A glycine, the one residue with no side chain, lies in a cysteine-bearing loop at the middle of this site on protein FAM72 from Tubulinosematidae. The binder facing it is a 71-residue minibinder. All structures and binding effects described here are computed, and however reasonable they look, none has been measured.

The target sequence is: MPPKKDLIDNNLEERIYCLICKECKKNIVKFALKSCLLTNQSINFYSTNIISEEISTVNGYYKAHTCKCKVTDVGCINCGSIVGYHIIQPCTRCLNSKNNGHLWMFYESRVISSDSTNEYLLLDTKKKPIVQDIDVDR

The starting binder is: EKEKIKRMRKSFERQLLRALGDEKKTKEIMKIFDEGMEKEGYTIKSVFKVRKDILKKFGVELESEKNIKPQ

This is the structural model for those sequences.
Amino acid sequence: MPPKKDLIDNNLEERIYCLICKECKKNIVKFALKSCLLTNQSINFYSTNIISEEISTVNGYYKAHTCKCKVTDVGCINCGSIVGYHIIQPCTRCLNSKNNGHLWMFYESRVISSDSTNEYLLLDTKKKPIVQDIDVDR
Amino acid sequence: EKEKIKRMRKSFERQLLRALGDEKKTKEIMKIFDEGMEKEGYTIKSVFKVRKDILKKFGVELESEKNIKPQ
Repeated sequence: MPPKKDLIDNNLEERIYCLICKECKKNIVKFALKSCLLTNQSINFYSTNIISEEISTVNGYYKAHTCKCKVTDVGCINCGSIVGYHIIQPCTRCLNSKNNGHLWMFYESRVISSDSTNEYLLLDTKKKPIVQDIDVDR
Repeated sequence: EKEKIKRMRKSFERQLLRALGDEKKTKEIMKIFDEGMEKEGYTIKSVFKVRKDILKKFGVELESEKNIKPQ
């Protein structure tokens, strides 16, 4: 899914979070949304499609417990702790459901989040007409 | 990359000691970790693989990874 370019023109209903690895305190994600599972809305997690060089997938895959999506583990490369998972192939149920389209998930228990919505909005409103490298924050 | 691998190794040893409570067994497992790294090569991906293989081989569940699984 392409990112929304007009966040400034709409009321922002969702908060934007940055995520820190709980084990080593390294900043690992700059732009994440907080969500809950489709199958259990009492379980929270963070999601994004904009990843950084501070995380890596772990070779190998497996099926998610409930939804049968094909996933792989995601680890912090500063300390090696597992912090989330990457959806390699969404299952049919997830493809057909209404969701935010994010494929990189982070466990609430493994990260420390802070609200960075205002910092994100300020960056977006102050940028000059300079071609941005889309991969800068990935 | 060399510095990141050193940090990941040190963190893994610390997490193993926390889970096992046995310094001698931790040191023995870390020797196996080092042998695995020599076999797989010194890359970030290799660290994750060797780490995962060791946890599986010895049936160790780290405190940092308890009760996490994709739903």

The binder's first and third helices meet the target around that glycine, Gly80, and its neighbors Ile77 and Cys79. The binder's tail reaches toward the target's Tyr62, His65 and Tyr85. Each variant is compared with the parent sequence, meaning the best design up to that point.

What happens when the tail's proline becomes valine? P70V replaces binder Pro70, which rests against the target's Tyr62, Ala64, Val71 and Tyr85 and makes a backbone hydrogen bond with His65. The modelled interaction gets weaker. Valine finds no lasting contact, and binder Lys69 and Gln71 lose some of theirs. Proline's ring restricts the backbone, so it probably holds this stretch in a shape that fits.

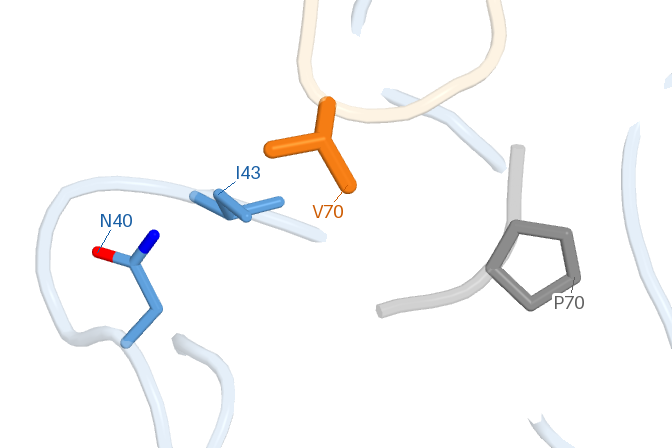
P70V near the target's Asn40 and Ile43, with the old side chain in gray, the new one in orange and target residues in blue. These views use one predicted model apiece and draw its polar contacts as dashes; the discussion ignores those that don't recur across predictions.

How does alanine compare with the arginine in the third helix? R51A shortens binder Arg51, which lies against the target's Gly80 and hydrogen bonds to its backbone. The variant is predicted to bind more weakly. Ala51 makes no steady contact, and binder Glu65 comes away from the target's Ile82. A glycine leaves its backbone accessible, and alanine has neither the reach nor the donor group to use it.

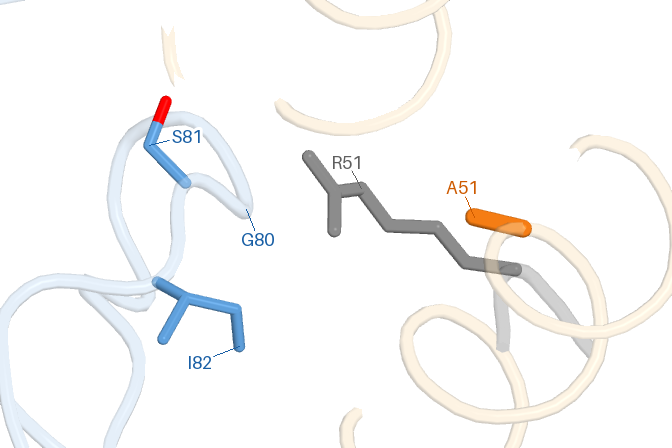
R51A beside the target's Gly80, Ser81 and Ile82.

What about the same exchange in the first helix? R18A removes binder Arg18, which forms a salt bridge with the target's Glu23. The mutation is expected to hurt. That bridge disappears, as does the contact of binder Gln15 with Glu23. Binder Lys52 gains a salt bridge to the target's Asp73 and binder Ser64 touches Glu23, but these apparently do not make up the loss.

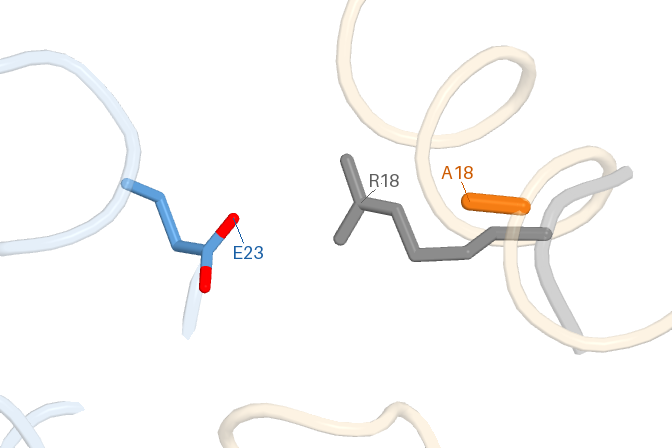
R18A and the target's Glu23.

Can methionine stand in for isoleucine? I44M alters binder Ile44, which sits against the target's Ile77. This is predicted to destabilize the complex greatly, and the binder can no longer be placed with confidence. A compact, branched side chain may fit here better than a long, flexible one, but the contacts do not explain so large an effect.

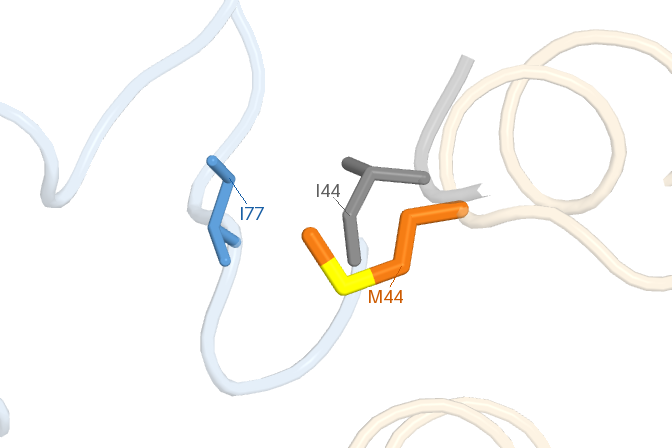
I44M next to the target's Ile77.

How does leucine fare in the proline's place? P70L again replaces binder Pro70, which nestles among the target's Tyr62, Ala64, Val71 and Tyr85. The variant is predicted to bind more weakly. Leu70 has no stable partner, and the neighboring binder residues lose contacts with the target's Leu37, His65 and Thr66. Since valine behaves similarly, proline's shape seems to matter more than hydrophobicity alone.

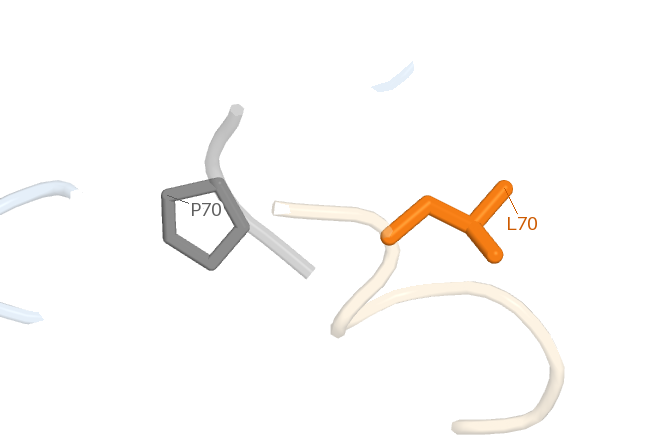
P70L, with no target residue near enough to be drawn.

What if a lysine in the third helix gives up its charge? K45Q changes binder Lys45, which hydrogen bonds to the target's Thr57, including its backbone. The modelled interaction gets stronger, and this variant becomes the parent sequence. Gln45 bonds to the backbones of the target's Thr57 and Asn59 and lies against Val58 and Asn59. An amide can both donate and accept hydrogen bonds, which likely suits this run of exposed backbone.

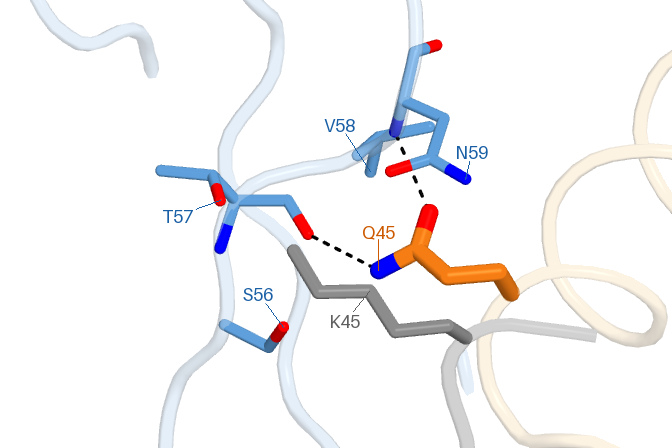
K45Q alongside the target's Ser56, Thr57, Val58 and Asn59.

What comes of threonine there, together with histidine in the tail? Q45T replaces binder Gln45, which engages the target's Thr57, Val58 and Asn59, while K69H replaces binder Lys69, which touches the target's His65. Together they are expected to hurt badly. Thr45 only grazes Asn59, and His69 keeps no regular contact. Threonine may be too short to reach the target's backbone, though the blame cannot be divided between the mutations.

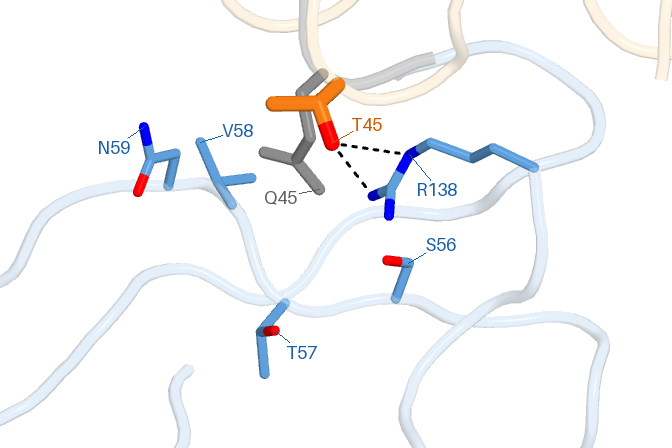
Q45T facing the target's Ser56, Thr57, Val58 and Asn59.

Does it matter whether the tail carries serine or asparagine? S64N changes binder Ser64, whose backbone hydrogen bonds to the target's Arg110. Predicted binding is about the same, so the parent sequence stays. Asn64 makes the same bond, presumably because a backbone contact asks little of the side chain.

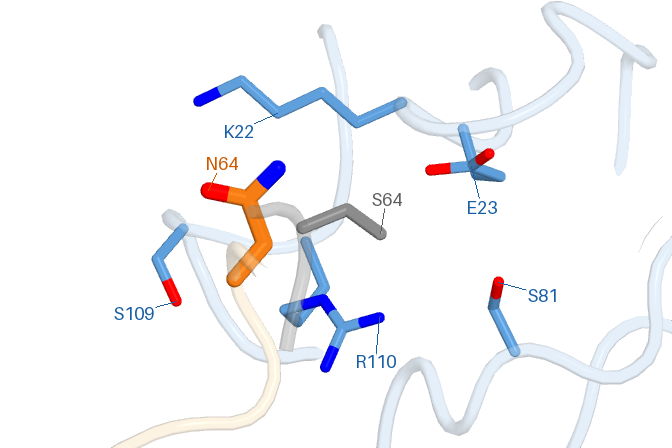
S64N among the target's Lys22, Glu23, Ser81, Ser109 and Arg110.

What does an aromatic ring do at the binder's tip? Q71Y replaces binder Gln71, which touches the target's Leu37 and bonds through its backbone to Thr66 and Cys67. The modelled interaction hardly changes, and the mutation is not kept. Tyr71 holds on to Leu37 and Thr66, adds the target's Ile43 and Tyr85, and loses Cys67. The gains and losses may simply cancel.

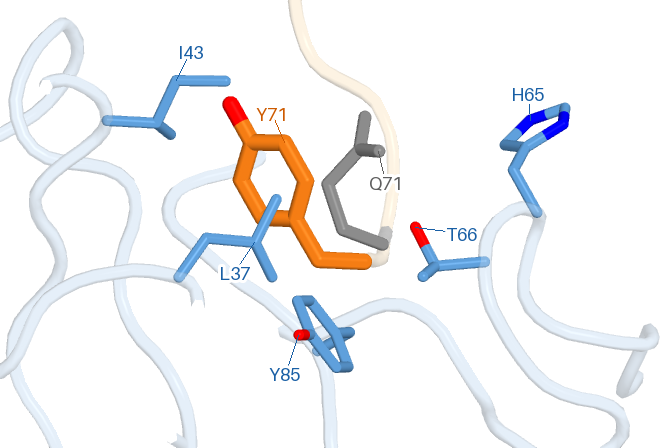
Q71Y with the target's Leu37, Ile43, His65, Thr66 and Tyr85.

Can leucine replace the phenylalanine in the first helix? F12L changes binder Phe12, which only brushes the target's Cys79. The variant is predicted to bind about as tightly as the parent sequence and is not carried forward. Leu12 has no steady contact with the target, which suggests that this position contributes little directly.

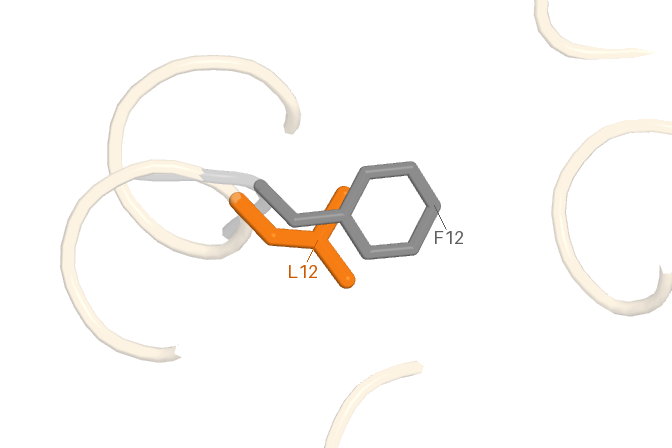
F12L, with no target residue close enough to appear.

And can lysine replace the phenylalanine in the third helix? F48K changes binder Phe48, which covers the target's Val58, Gly75 and Gly80. The modelled interaction gets far weaker, with no reliable placement of the binder. A flat ring can lie close against glycines, whereas lysine would probably fill that space poorly and bury a charge there.

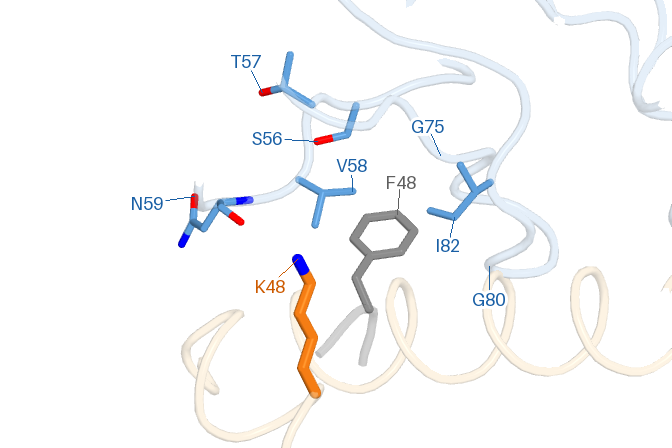
F48K shown against the target's Val58, Gly75, Gly80 and Ile82.

What follows from putting both an acid and a ring in the tail? I68D replaces binder Ile68, which leans on the target's Ile82, Tyr107 and Arg110. Q71F replaces binder Gln71, which contacts the target's Leu37, Thr66 and Cys67. The pair is predicted to stabilize the complex, and both mutations enter the parent sequence.

Asp68 forms a salt bridge with the target's Arg110 and a hydrogen bond with Ser109, while Phe71 settles against the target's Tyr85. The rest of the tail adjusts: binder Glu65 bonds to the backbone of the target's Ile82, and binder Pro70 trades the target's Tyr62 for Leu37 and Ile43. Charge pairing and aromatic packing are both plausible reasons, but neither mutation is tested alone.

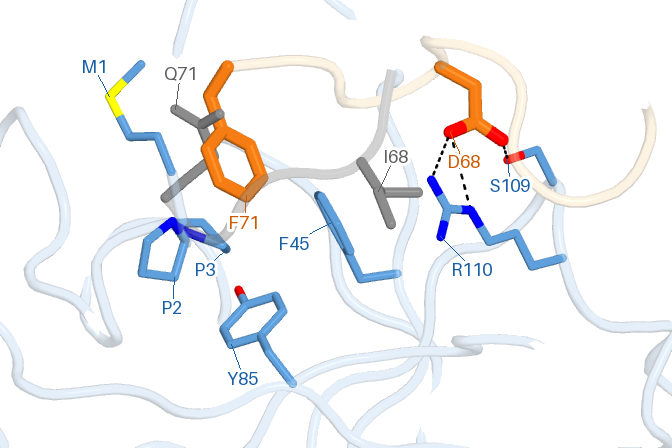
I68D and Q71F with the target's Phe45, Tyr85, Ser109 and Arg110.

Could a hydrophobic residue take over beside the glycine? R51I replaces binder Arg51, still resting on the target's Gly80 and bonded to its backbone. The variant is predicted to bind much more weakly. Ile51 scarcely reaches Gly80, the binder shifts, and binder Met8, Ser11 and Glu65 lose contacts, although binder Gln15 gains a bond to the target's Cys79. Like alanine, isoleucine lacks a side-chain donor, and its branched bulk may also disturb the fit.

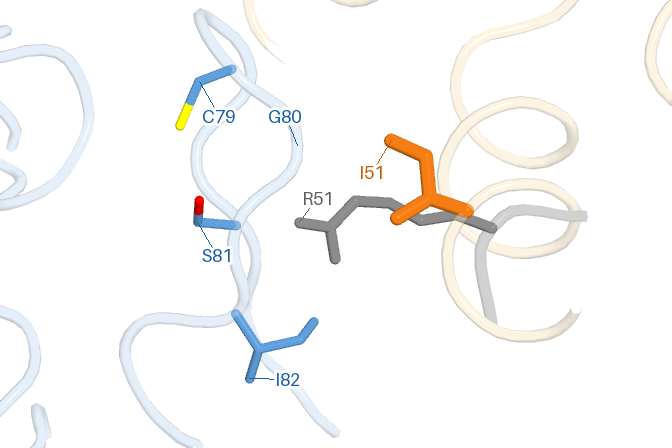
R51I by the target's Cys79, Gly80, Ser81 and Ile82.

How does a flexible chain compare with the ring at the tip? F71M replaces binder Phe71, which lies against the target's Tyr85. This is predicted to destabilize the complex. Met71 touches the target's Leu37 instead, and binder Pro70 loses the target's Ile43. Methionine is hydrophobic too, but it seems a poorer match for the tyrosine.

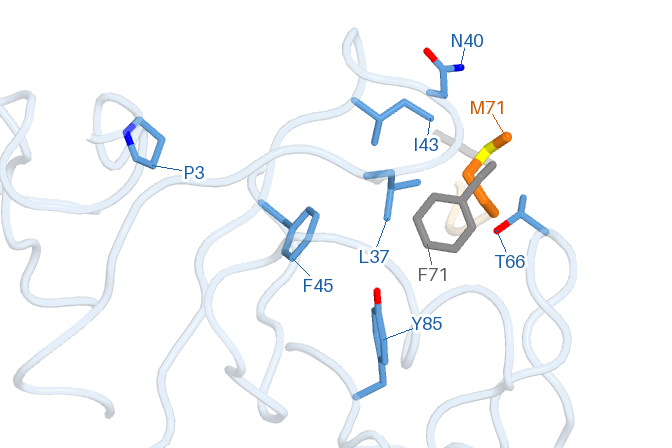
F71M among the target's Leu37, Ile43, Thr66 and Tyr85.

What does asparagine do in place of serine in the present tail? S64N is applied again, with binder Ser64 now touching the target's Glu23. The variant is predicted to bind more tightly and becomes the parent sequence. Asn64 hydrogen bonds to Glu23 and lies against the target's Lys22, while binder Gln15 gains a bond to the backbone of the target's Cys79. This mutation made no difference earlier, so the altered tail has probably brought the amide within reach of a partner.

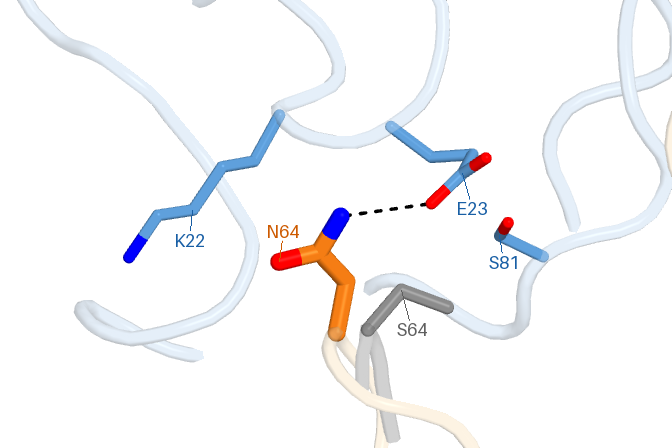
S64N beside the target's Lys22, Glu23 and Ser81.

What difference does a hydroxyl make on the terminal ring? F71Y changes binder Phe71, now surrounded by the target's Tyr62, Ala64, His65 and Tyr85. The modelled interaction gets much weaker, and the binder's position becomes uncertain. Tyrosine was tolerated here before the tail changed, so any conflict depends on context. The ring's present surroundings may leave no room for a hydroxyl, though there is no dependable structure to confirm it.

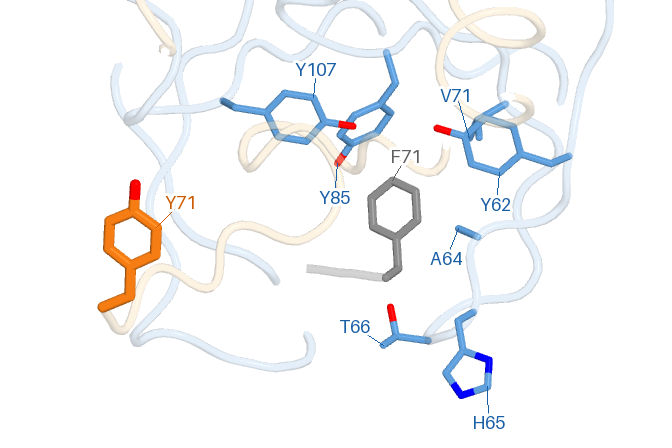
F71Y shown against the target's Tyr62, Ala64, His65 and Tyr85.

Are arginine and lysine interchangeable in the first helix? R14K changes binder Arg14, which pairs with the target's Glu23 in the starting design but has no steady contact by now. The mutation is expected neither to help nor to hurt, and it is left out. Lys14 also has no regular partner, and some tail contacts reshuffle. Binder Arg18 may be enough to satisfy Glu23.

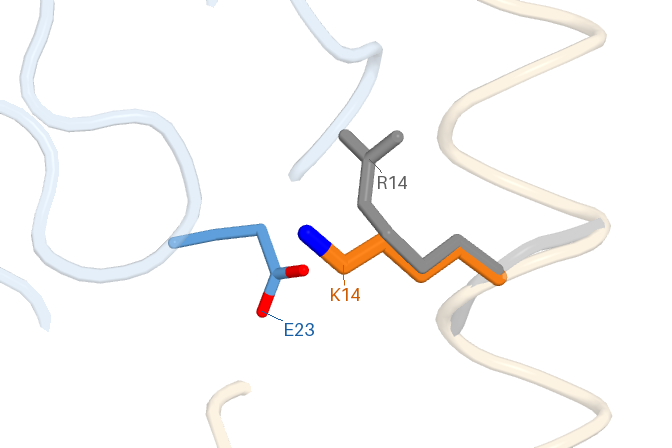
R14K near the target's Glu23.

Does the binder's first residue play a part? E1M replaces binder Glu1, which has no lasting contact with the target. Predicted binding is essentially unchanged, and the parent sequence is retained. The methionine also stays clear of the target, which likely explains the outcome, although binder Gln15 loses its bond to the target's Cys79.

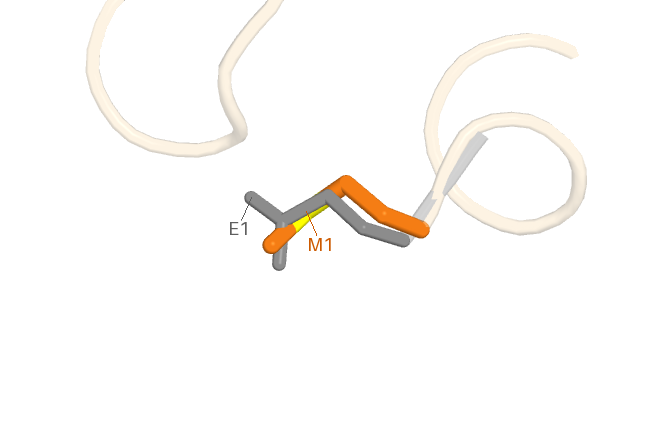
E1M, with no target residue within drawing range.

Which design comes out best? It carries K45Q, S64N, I68D and Q71F, has a confidently modelled interface, and is predicted to bind far more tightly than the starting binder.

Its sequence is: EKEKIKRMRKSFERQLLRALGDEKKTKEIMKIFDEGMEKEGYTIQSVFKVRKDILKKFGVELENEKNDKPF

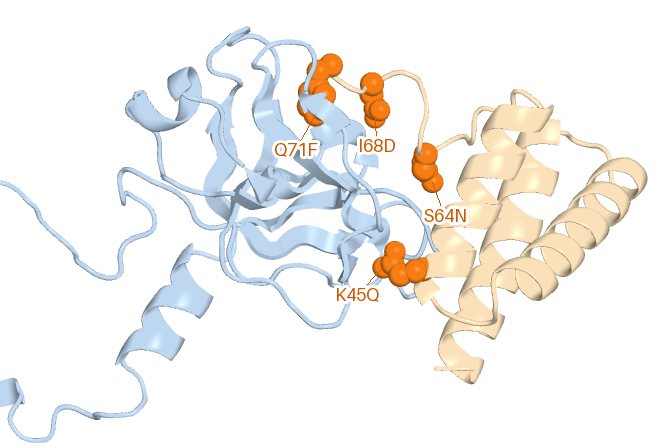
The whole final complex, with the target in pale blue, the binder in pale orange and the side chains that differ from the start as orange spheres.

So what does this target want from a binder? At the center, the predictions favor a flat hydrophobic ring, binder Phe48, over the target's Val58, Gly75 and Gly80, and a long hydrogen bond donor, binder Arg51, for the Gly80 backbone. Binder Lys4, Arg7, Met8 and Ser11 line the same target loop, though none is varied here. Around this core, the predictions favor binder Gln45 for the backbone of the target's Thr57 and Asn59, and binder Arg18 and Asn64 for the target's Glu23.

In the tail they favor a rigid Pro70 and the combination of Asp68, facing the target's Ser109 and Arg110, with Phe71, among the target's Tyr62, His65 and Tyr85.

The changes they disfavor are lysine at binder position 48, alanine or isoleucine at 51, alanine at 18, methionine at 44, valine or leucine at 70, and Thr45 combined with His69. Once the tail carries Asp68 and Phe71, they also disfavor methionine or tyrosine at 71. Because tail contacts shift from one design to the next, a mutation there is best judged again whenever its neighbors change.